# Antibody Fv design against a phosphocarrier protein

The target is the phosphocarrier protein of Salisediminibacterium halotolerans: MQLTVKTPIFGDNATKITEVAGKYPGKVLVKKDHWVVEAKSLLGLLALALQPGDTVEVELEGDVDNKVVDELVETGLFA

The starting Fv, with heavy chain (HC) and light chain (LC) each numbered sequentially: VH: DVQLQESGPSLVKPSQTLSLTCSVTGDSINILPWSWIRKFPGNRLEYMGFVLYDGTAIYNPSLKSRISITRDTSKNQYYLDLNSVTTEDTATYYCANLLFDYWGQGTLVTVSA VL: DIVLTQSPATLSVTPGNSVSLSCRASQSIYSVLHWYQQKSHESPRLLIKYASTLMSGIPSRFSGSGSGTDFTLSINSVETEDFGMYFCQQSYGELATFGGGTKLEIK

Predicted starting complex, target first:
Amino acid sequence: MQLTVKTPIFGDNATKITEVAGKYPGKVLVKKDHWVVEAKSLLGLLALALQPGDTVEVELEGDVDNKVVDELVETGLFA
Amino acid sequence: DVQLQESGPSLVKPSQTLSLTCSVTGDSINILPWSWIRKFPGNRLEYMGFVLYDGTAIYNPSLKSRISITRDTSKNQYYLDLNSVTTEDTATYYCANLLFDYWGQGTLVTVSA
Amino acid sequence: DIVLTQSPATLSVTPGNSVSLSCRASQSIYSVLHWYQQKSHESPRLLIKYASTLMSGIPSRFSGSGSGTDFTLSINSVETEDFGMYFCQQSYGELATFGGGTKLEIK
């Protein structure tokens, strides 16, 4: 699933993402270029240096509901 | 390709400021966050902190009163300043990106009177 | 802060035998745990990310498992090049923290 970043991801914005992913025990992987980070990892999200207009791929592994993608969009940080 | 190299003094006296530079070469380095890590004698690793692309820095609370991490995007350089050092700050200092897939070679700094 | 406790501190093994290294977190970090190897006079090398994902170029004799608070690095049929320090590291919290390390040495 591909999402577009709408707002720079750091500070409180990054925390919103970790809280969404943290609802589920499975992995919520955010991919940019060759980098793959777990959305539960605040440090990992910061490492991607996500800027408006960047595209990411979201991949789910294990026990995680597909609705997590819609929840990420509902934050307003992605489209 | 990204390459990192630490530089600075190898010997610092107690109470002085330890200042190190990380020089970065490669694509897209202006927006990537970079960090400092140190390894003490006895092989303990400590994450010191990092600086974001906008210049905002986040520090290990144990160092917060003494540490400054800054960047100069025009030179592709990242800086570590550690104030009021003691012999307990003797360590090998590394710069690395925030995903730790790029590391500098490390530089040993000895704090000794 | 999130404390990572590695055990044992030193592990002596004869080449060809298999070993497991333990890392325990002071709170759940889900699978946000990474493993590094560091040999003398070298920078750390990332072996495994997110508990179980083997990095490119790392021999398949290395594997990782675990989630929550308990994590294991396994090395099947240890080779002489594998001796050195092993560190776990978490990136779940606001700042990374490292475990104290396990020294893998020849028996």

All structures and effects on binding described here come from computation, not from experiment.

## Step 1: CDR-H2, H3 and L2

HC Tyr53Asn, HC Leu99Val and LC Ser52Asn are together predicted to be harmless, and the starting design remains the current lead. HC Asn53 only grazes target Ala49, giving up tyrosine's contacts with target Phe10 and Gln51. HC Val99 trades target Trp35, Val37 and Ala47 for Leu43. LC Asn52 gains a hydrogen bond to target Lys27 and HC Tyr102 meets Trp35, which may offset the losses.

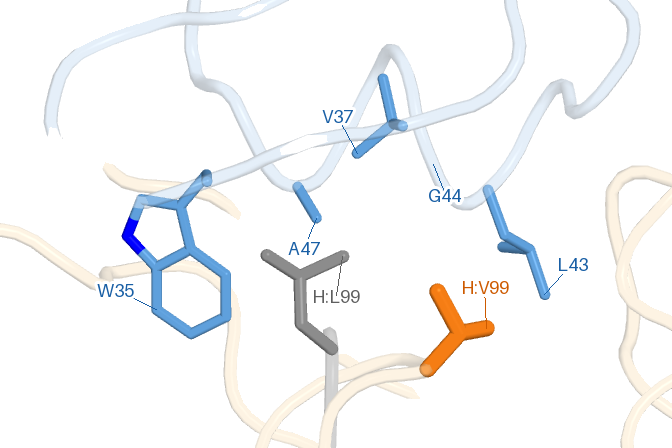
HC Leu99Val near target Trp35, Val37, Leu43 and Ala47, with the old side chain gray, the new one orange and target residues blue. Only one of the repeated predictions is pictured each time, with dashes for its possible hydrogen bonds; only those that persist from model to model count as bonds in the text.

## Step 2: CDR-H1, L2 and L3

The combination of HC Pro33Phe, LC Thr53Glu and LC Glu94Leu is predicted to impair binding and is dropped. HC Phe33 keeps proline's contact with target Ala47 and adds Ala49. LC position 53 loses a faint touch on target Lys27, while LC position 94 still rests against target Leu42. These small shifts do not explain the decline.

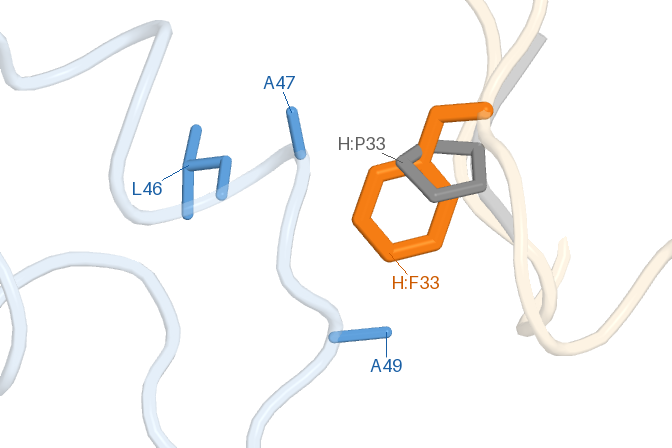
HC Pro33Phe beside target Leu46, Ala47 and Ala49.

## Step 3: CDR-H1

With HC Leu32Phe, the modelled interaction is about as strong as before, so the current lead stands. Either side chain lies against target Trp35, and an aromatic partner appears to offer no advantage. Elsewhere, HC Tyr102 reaches Trp35 while HC Tyr53 leaves target Phe10.

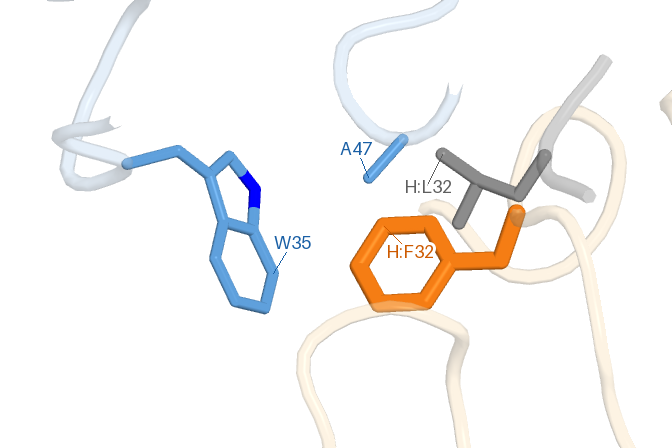
HC Leu32Phe with target Trp35 and Ala47.

## Step 4: CDR-H3

HC Leu99Tyr is predicted to be very harmful and is discarded. Leucine bridges Trp35 and Val37 on a target strand and Ala47 on a target helix. With tyrosine, the complex cannot be modelled reliably. This nonpolar recess probably lacks room for a long, rigid ring with a polar tip.

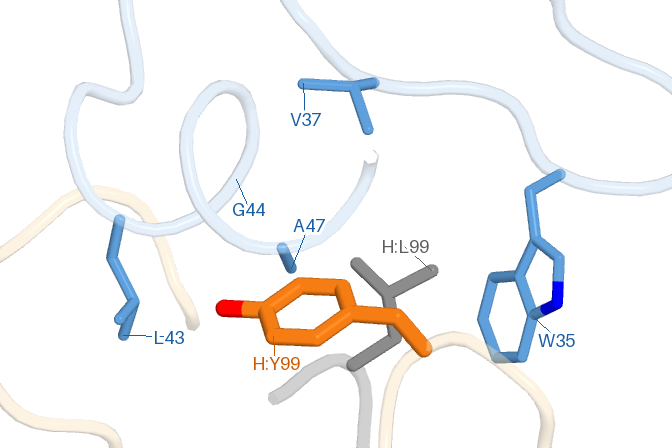
HC Leu99Tyr among target Trp35, Val37, Leu43, Gly44 and Ala47.

## Step 5: CDR-L1 and L3

After LC Tyr30Thr, LC Ser91Arg and LC Gly93Pro, the modelled interaction gets much weaker, and none is kept. The variant has no dependable binding geometry. In the current lead, LC Tyr30 contacts target Gly22 and Lys40, LC Ser91 hydrogen-bonds to target Ser41 and touches Leu43, and LC Gly93 skims target Leu42 and Leu43. Arginine could crowd this close approach and proline could distort the loop, but the effects cannot be separated.

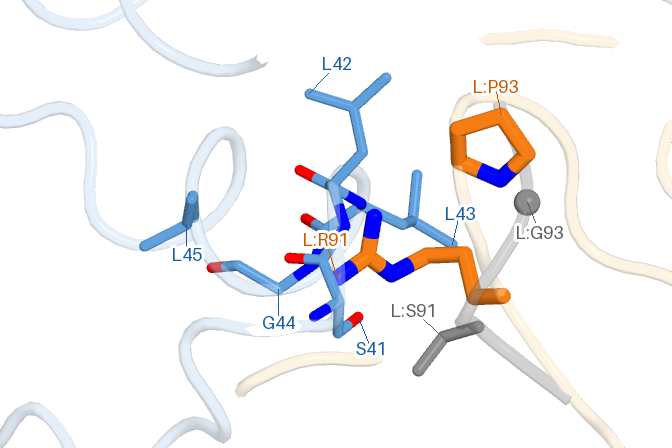
LC Ser91Arg and LC Gly93Pro, overlaid on the earlier pose, near target Ser41, Leu42 and Leu43.

## Step 6: CDR-H2 and L3

HC Phe50Ser, HC Tyr53Arg and LC Glu94Asn leave predicted binding about level, and the current lead is unchanged. HC position 50 loses target Leu43 and Leu46, and LC position 94 loosens its hold on target Leu42. HC Arg53 stays against target Ala49 and Gln51 and hydrogen-bonds to the Ala49 backbone, though its positive charge sits near target Lys32. The new bond may compensate, or the lost contacts may matter little.

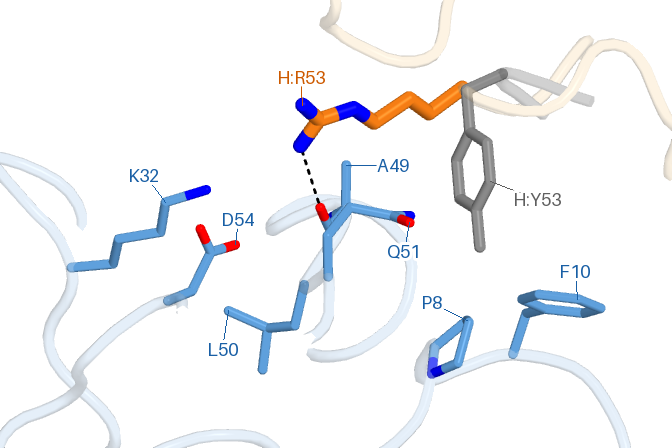
HC Tyr53Arg with target Phe10, Lys32, Ala49 and Gln51.

## Step 7: CDR-H2

HC Asp54Leu is predicted to be harmless but brings no gain, so it is not adopted. Aspartate only brushes target Phe10, leucine finds no consistent partner, and HC Tyr53 also slips off Phe10. The position seems too peripheral to benefit from a hydrophobic side chain.

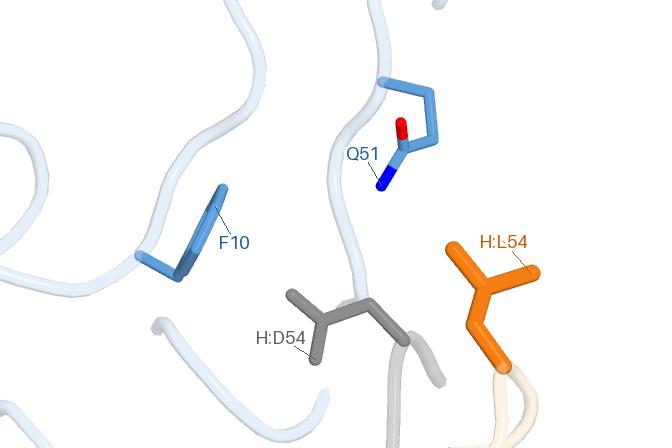
HC Asp54Leu near target Phe10 and Gln51.

## Step 8: CDR-L1

LC Tyr30Gly has little predicted effect on binding, and the current lead keeps its tyrosine. Glycine gives up both the hydrogen bond to the target Gly22 backbone and the contact with Lys40, and HC Tyr53 again leaves target Phe10. These contacts therefore look dispensable, which also makes LC position 30 a less likely culprit in step 5.

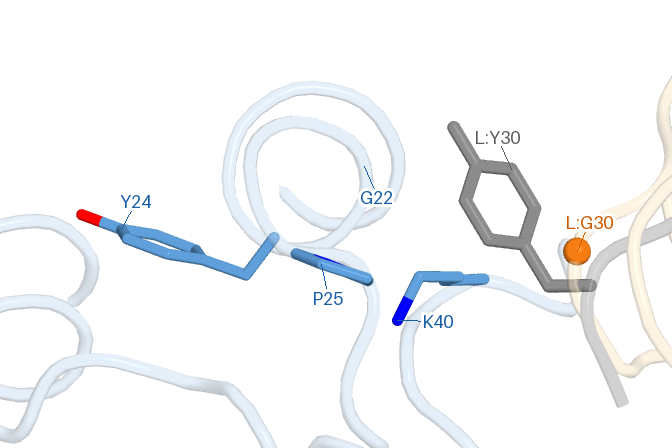
LC Tyr30Gly beside target Gly22, Tyr24 and Lys40.

## Step 9: CDR-H2, L1 and L3

Together, HC Tyr53His, LC Val32Tyr and LC Tyr92Gln are predicted to impair binding severely and are set aside. No trustworthy pose emerges. In the current lead, LC Val32 sits against target Ser41 and LC Tyr92 against target Lys40. Since HC position 53 accepts other residues in steps 1 and 6, suspicion falls on the LC edits, perhaps through crowding at Ser41 or lost aromatic cover for Lys40.

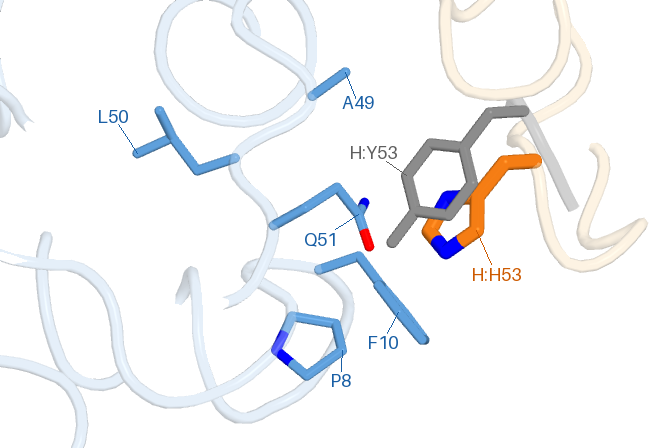
HC Tyr53His with target Phe10, Ala49 and Gln51.

## Step 10: CDR-L1 and L3

LC Tyr30Gly, LC Val32Ile and LC Ala96Pro make the modelled interaction far weaker, so the current lead holds. LC Ile32 still meets target Ser41, and LC Pro96 presses more closely on target Leu43 than alanine does. However, LC Ser91 loses a hydrogen bond to Ser41, LC Tyr92 leaves target Lys40, and HC Phe50 leaves target Leu46. As LC Tyr30Gly is tolerated alone, the other edits may be nudging CDR-L3 out of position.

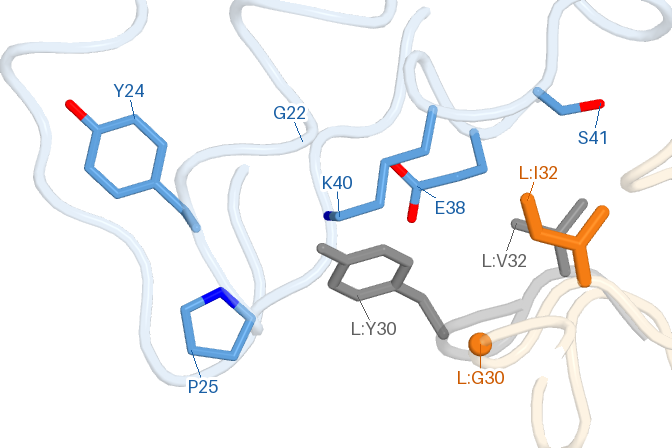
LC Val32Ile and LC Tyr30Gly near target Gly22, Lys40 and Ser41.

## Step 11: CDR-H2

HC Tyr53Trp is predicted to improve binding, and this variant becomes the current lead. Tryptophan keeps the contacts with target Phe10 and Gln51 but gives up Ala49 and the hydrogen bond to Gln51. Its broader ring may cover these target loops better, although the contacts alone do not account for the gain.

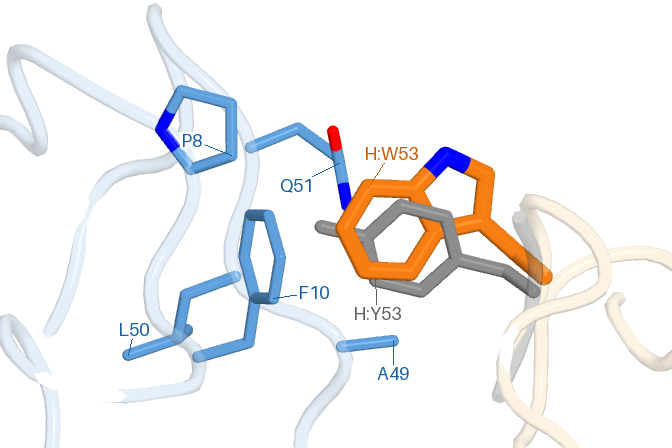
HC Tyr53Trp against target Phe10, Ala49 and Gln51.

## Step 12: CDR-H3

Predicted binding gets weaker with HC Phe100Gln, which is not carried forward. Phenylalanine has no consistent target contact, whereas glutamine reaches target Trp35, and LC Glu94 gains target Leu46. Yet HC Leu98 loses target Leu46 and Ala47, and HC Trp53 loses Phe10. The phenylalanine probably supports the shape of CDR-H3, holding its neighbours against the helix.

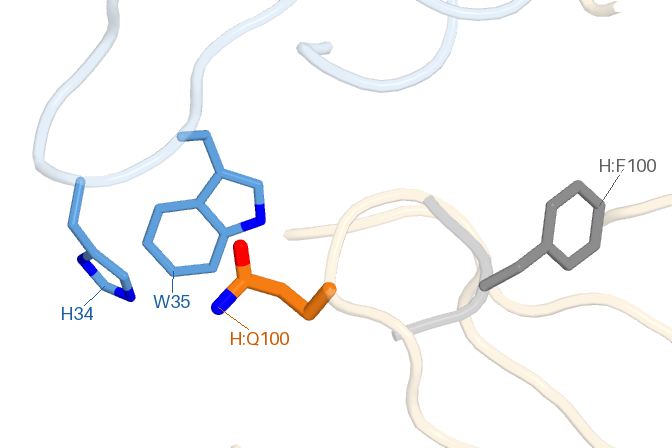
HC Phe100Gln near target His34 and Trp35, with the earlier binder overlaid on the new pose.

## Step 13: CDR-H3, L1 and L3

HC Leu99Arg, LC Tyr30Lys and LC Glu94Ala are predicted to be strongly harmful as a set, and all are dropped. HC Arg99 retains target Trp35 but loses Val37 and Ala47. LC Lys30 touches target Gly22 and Lys40, and LC Ala94 keeps Leu42. LC Ser91 gains a backbone hydrogen bond with target Leu43, but HC Phe50 and HC Leu98 both leave Leu46, and HC Trp53 leaves Phe10. A long, charged side chain in the nonpolar recess is the likeliest cause, though it is not tested alone.

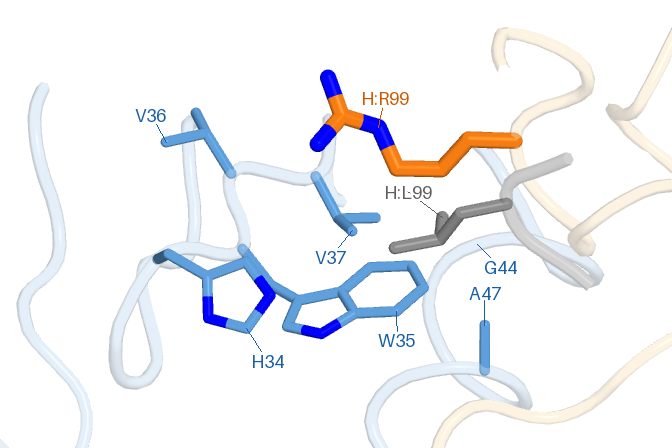
HC Leu99Arg among target Trp35, Val37, Gly44 and Ala47.

## Step 14: CDR-H1, L2 and L3

HC Pro33Gln, LC Thr53Pro and LC Gly93Ser are jointly predicted to be helpful, and all enter the current lead. Where proline simply touches target Ala47, HC Gln33 hydrogen-bonds to the backbone of Leu46 and Ala47, plausibly satisfying exposed carbonyls at the helix end. Both LC positions remain marginal, 53 near target Lys27 and 93 near Leu42 and Leu43.

Around the helix, HC Phe100 now touches target Leu43, LC Ser91 forms a backbone hydrogen bond with it, and LC Glu94 reaches Leu46. Meanwhile HC Leu32 leaves target Trp35, HC Trp53 leaves Phe10, and LC Ser52 loses a hydrogen bond to Lys27. A closer fit to the helix may outweigh these losses, but no single edit can take the credit.

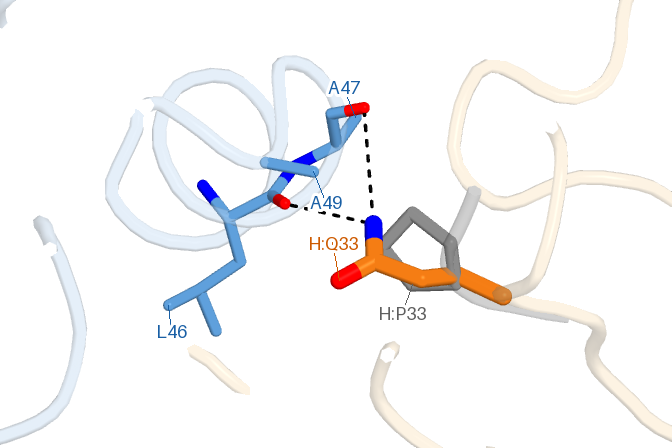
HC Pro33Gln beside target Leu46, Ala47 and Ala49.

## Step 15: CDR-H1, H3 and L1

With HC Ile29Ser, HC Leu99Asp and LC Tyr30Gly, the modelled interaction weakens sharply, and the current lead is retained. The variant cannot be placed reliably on the target. HC Ile29 has no regular target contact, though it may support its loop, and LC Tyr30Gly is tolerated in step 8. The leading suspect is HC Asp99, which would bury a charge among target Trp35, Val37 and Ala47.

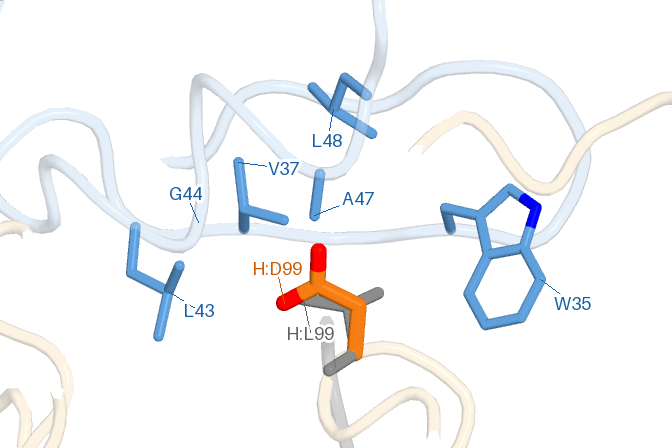
HC Leu99Asp, overlaid on the earlier pose, near target Trp35, Val37 and Ala47.

## The resulting design and what the target favors

The best design comes from step 14: VH: DVQLQESGPSLVKPSQTLSLTCSVTGDSINILQWSWIRKFPGNRLEYMGFVLWDGTAIYNPSLKSRISITRDTSKNQYYLDLNSVTTEDTATYYCANLLFDYWGQGTLVTVSA VL: DIVLTQSPATLSVTPGNSVSLSCRASQSIYSVLHWYQQKSHESPRLLIKYASPLMSGIPSRFSGSGSGTDFTLSINSVETEDFGMYFCQQSYSELATFGGGTKLEIK

It carries HC Pro33Gln, HC Tyr53Trp, LC Thr53Pro and LC Gly93Ser. Its interface is modelled with confidence, and it is predicted to bind far better than the starting Fv.

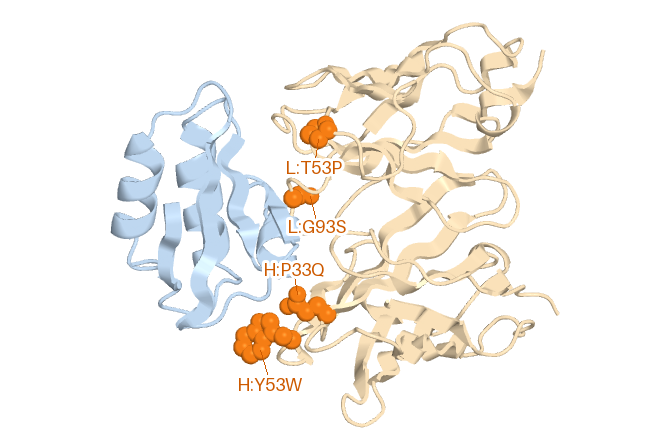
The whole final complex, with the target pale blue, the binder pale orange and side chains that differ from the start as orange spheres.

The predictions favor nonpolar cover for target Leu43, Leu46 and Ala47 and the adjacent Trp35 and Val37. HC Leu98 and HC Leu99 provide it, apparently supported by HC Phe100. HC position 99 suits a compact aliphatic residue: tyrosine is predicted to be very harmful, as are the combinations containing arginine or aspartate.

Beyond the helix, the predictions favor tryptophan at HC position 53, which ends up against target Ala49 and Gln51. A hydrogen-bonding glutamine at HC position 33 also looks suitable, although it is tested only alongside other edits.

At target Lys40 to Leu43, they favor keeping the small LC Val32 and LC Ser91 and the aromatic LC Tyr92, with the hydrogen bonds that CDR-L3 makes there. Added bulk at LC positions 32 and 91, or proline within CDR-L3, appears only in combinations predicted to bind much worse and is best avoided. HC positions 32 and 54 and LC position 30 are more forgiving, but the single edits tried there bring no predicted gain.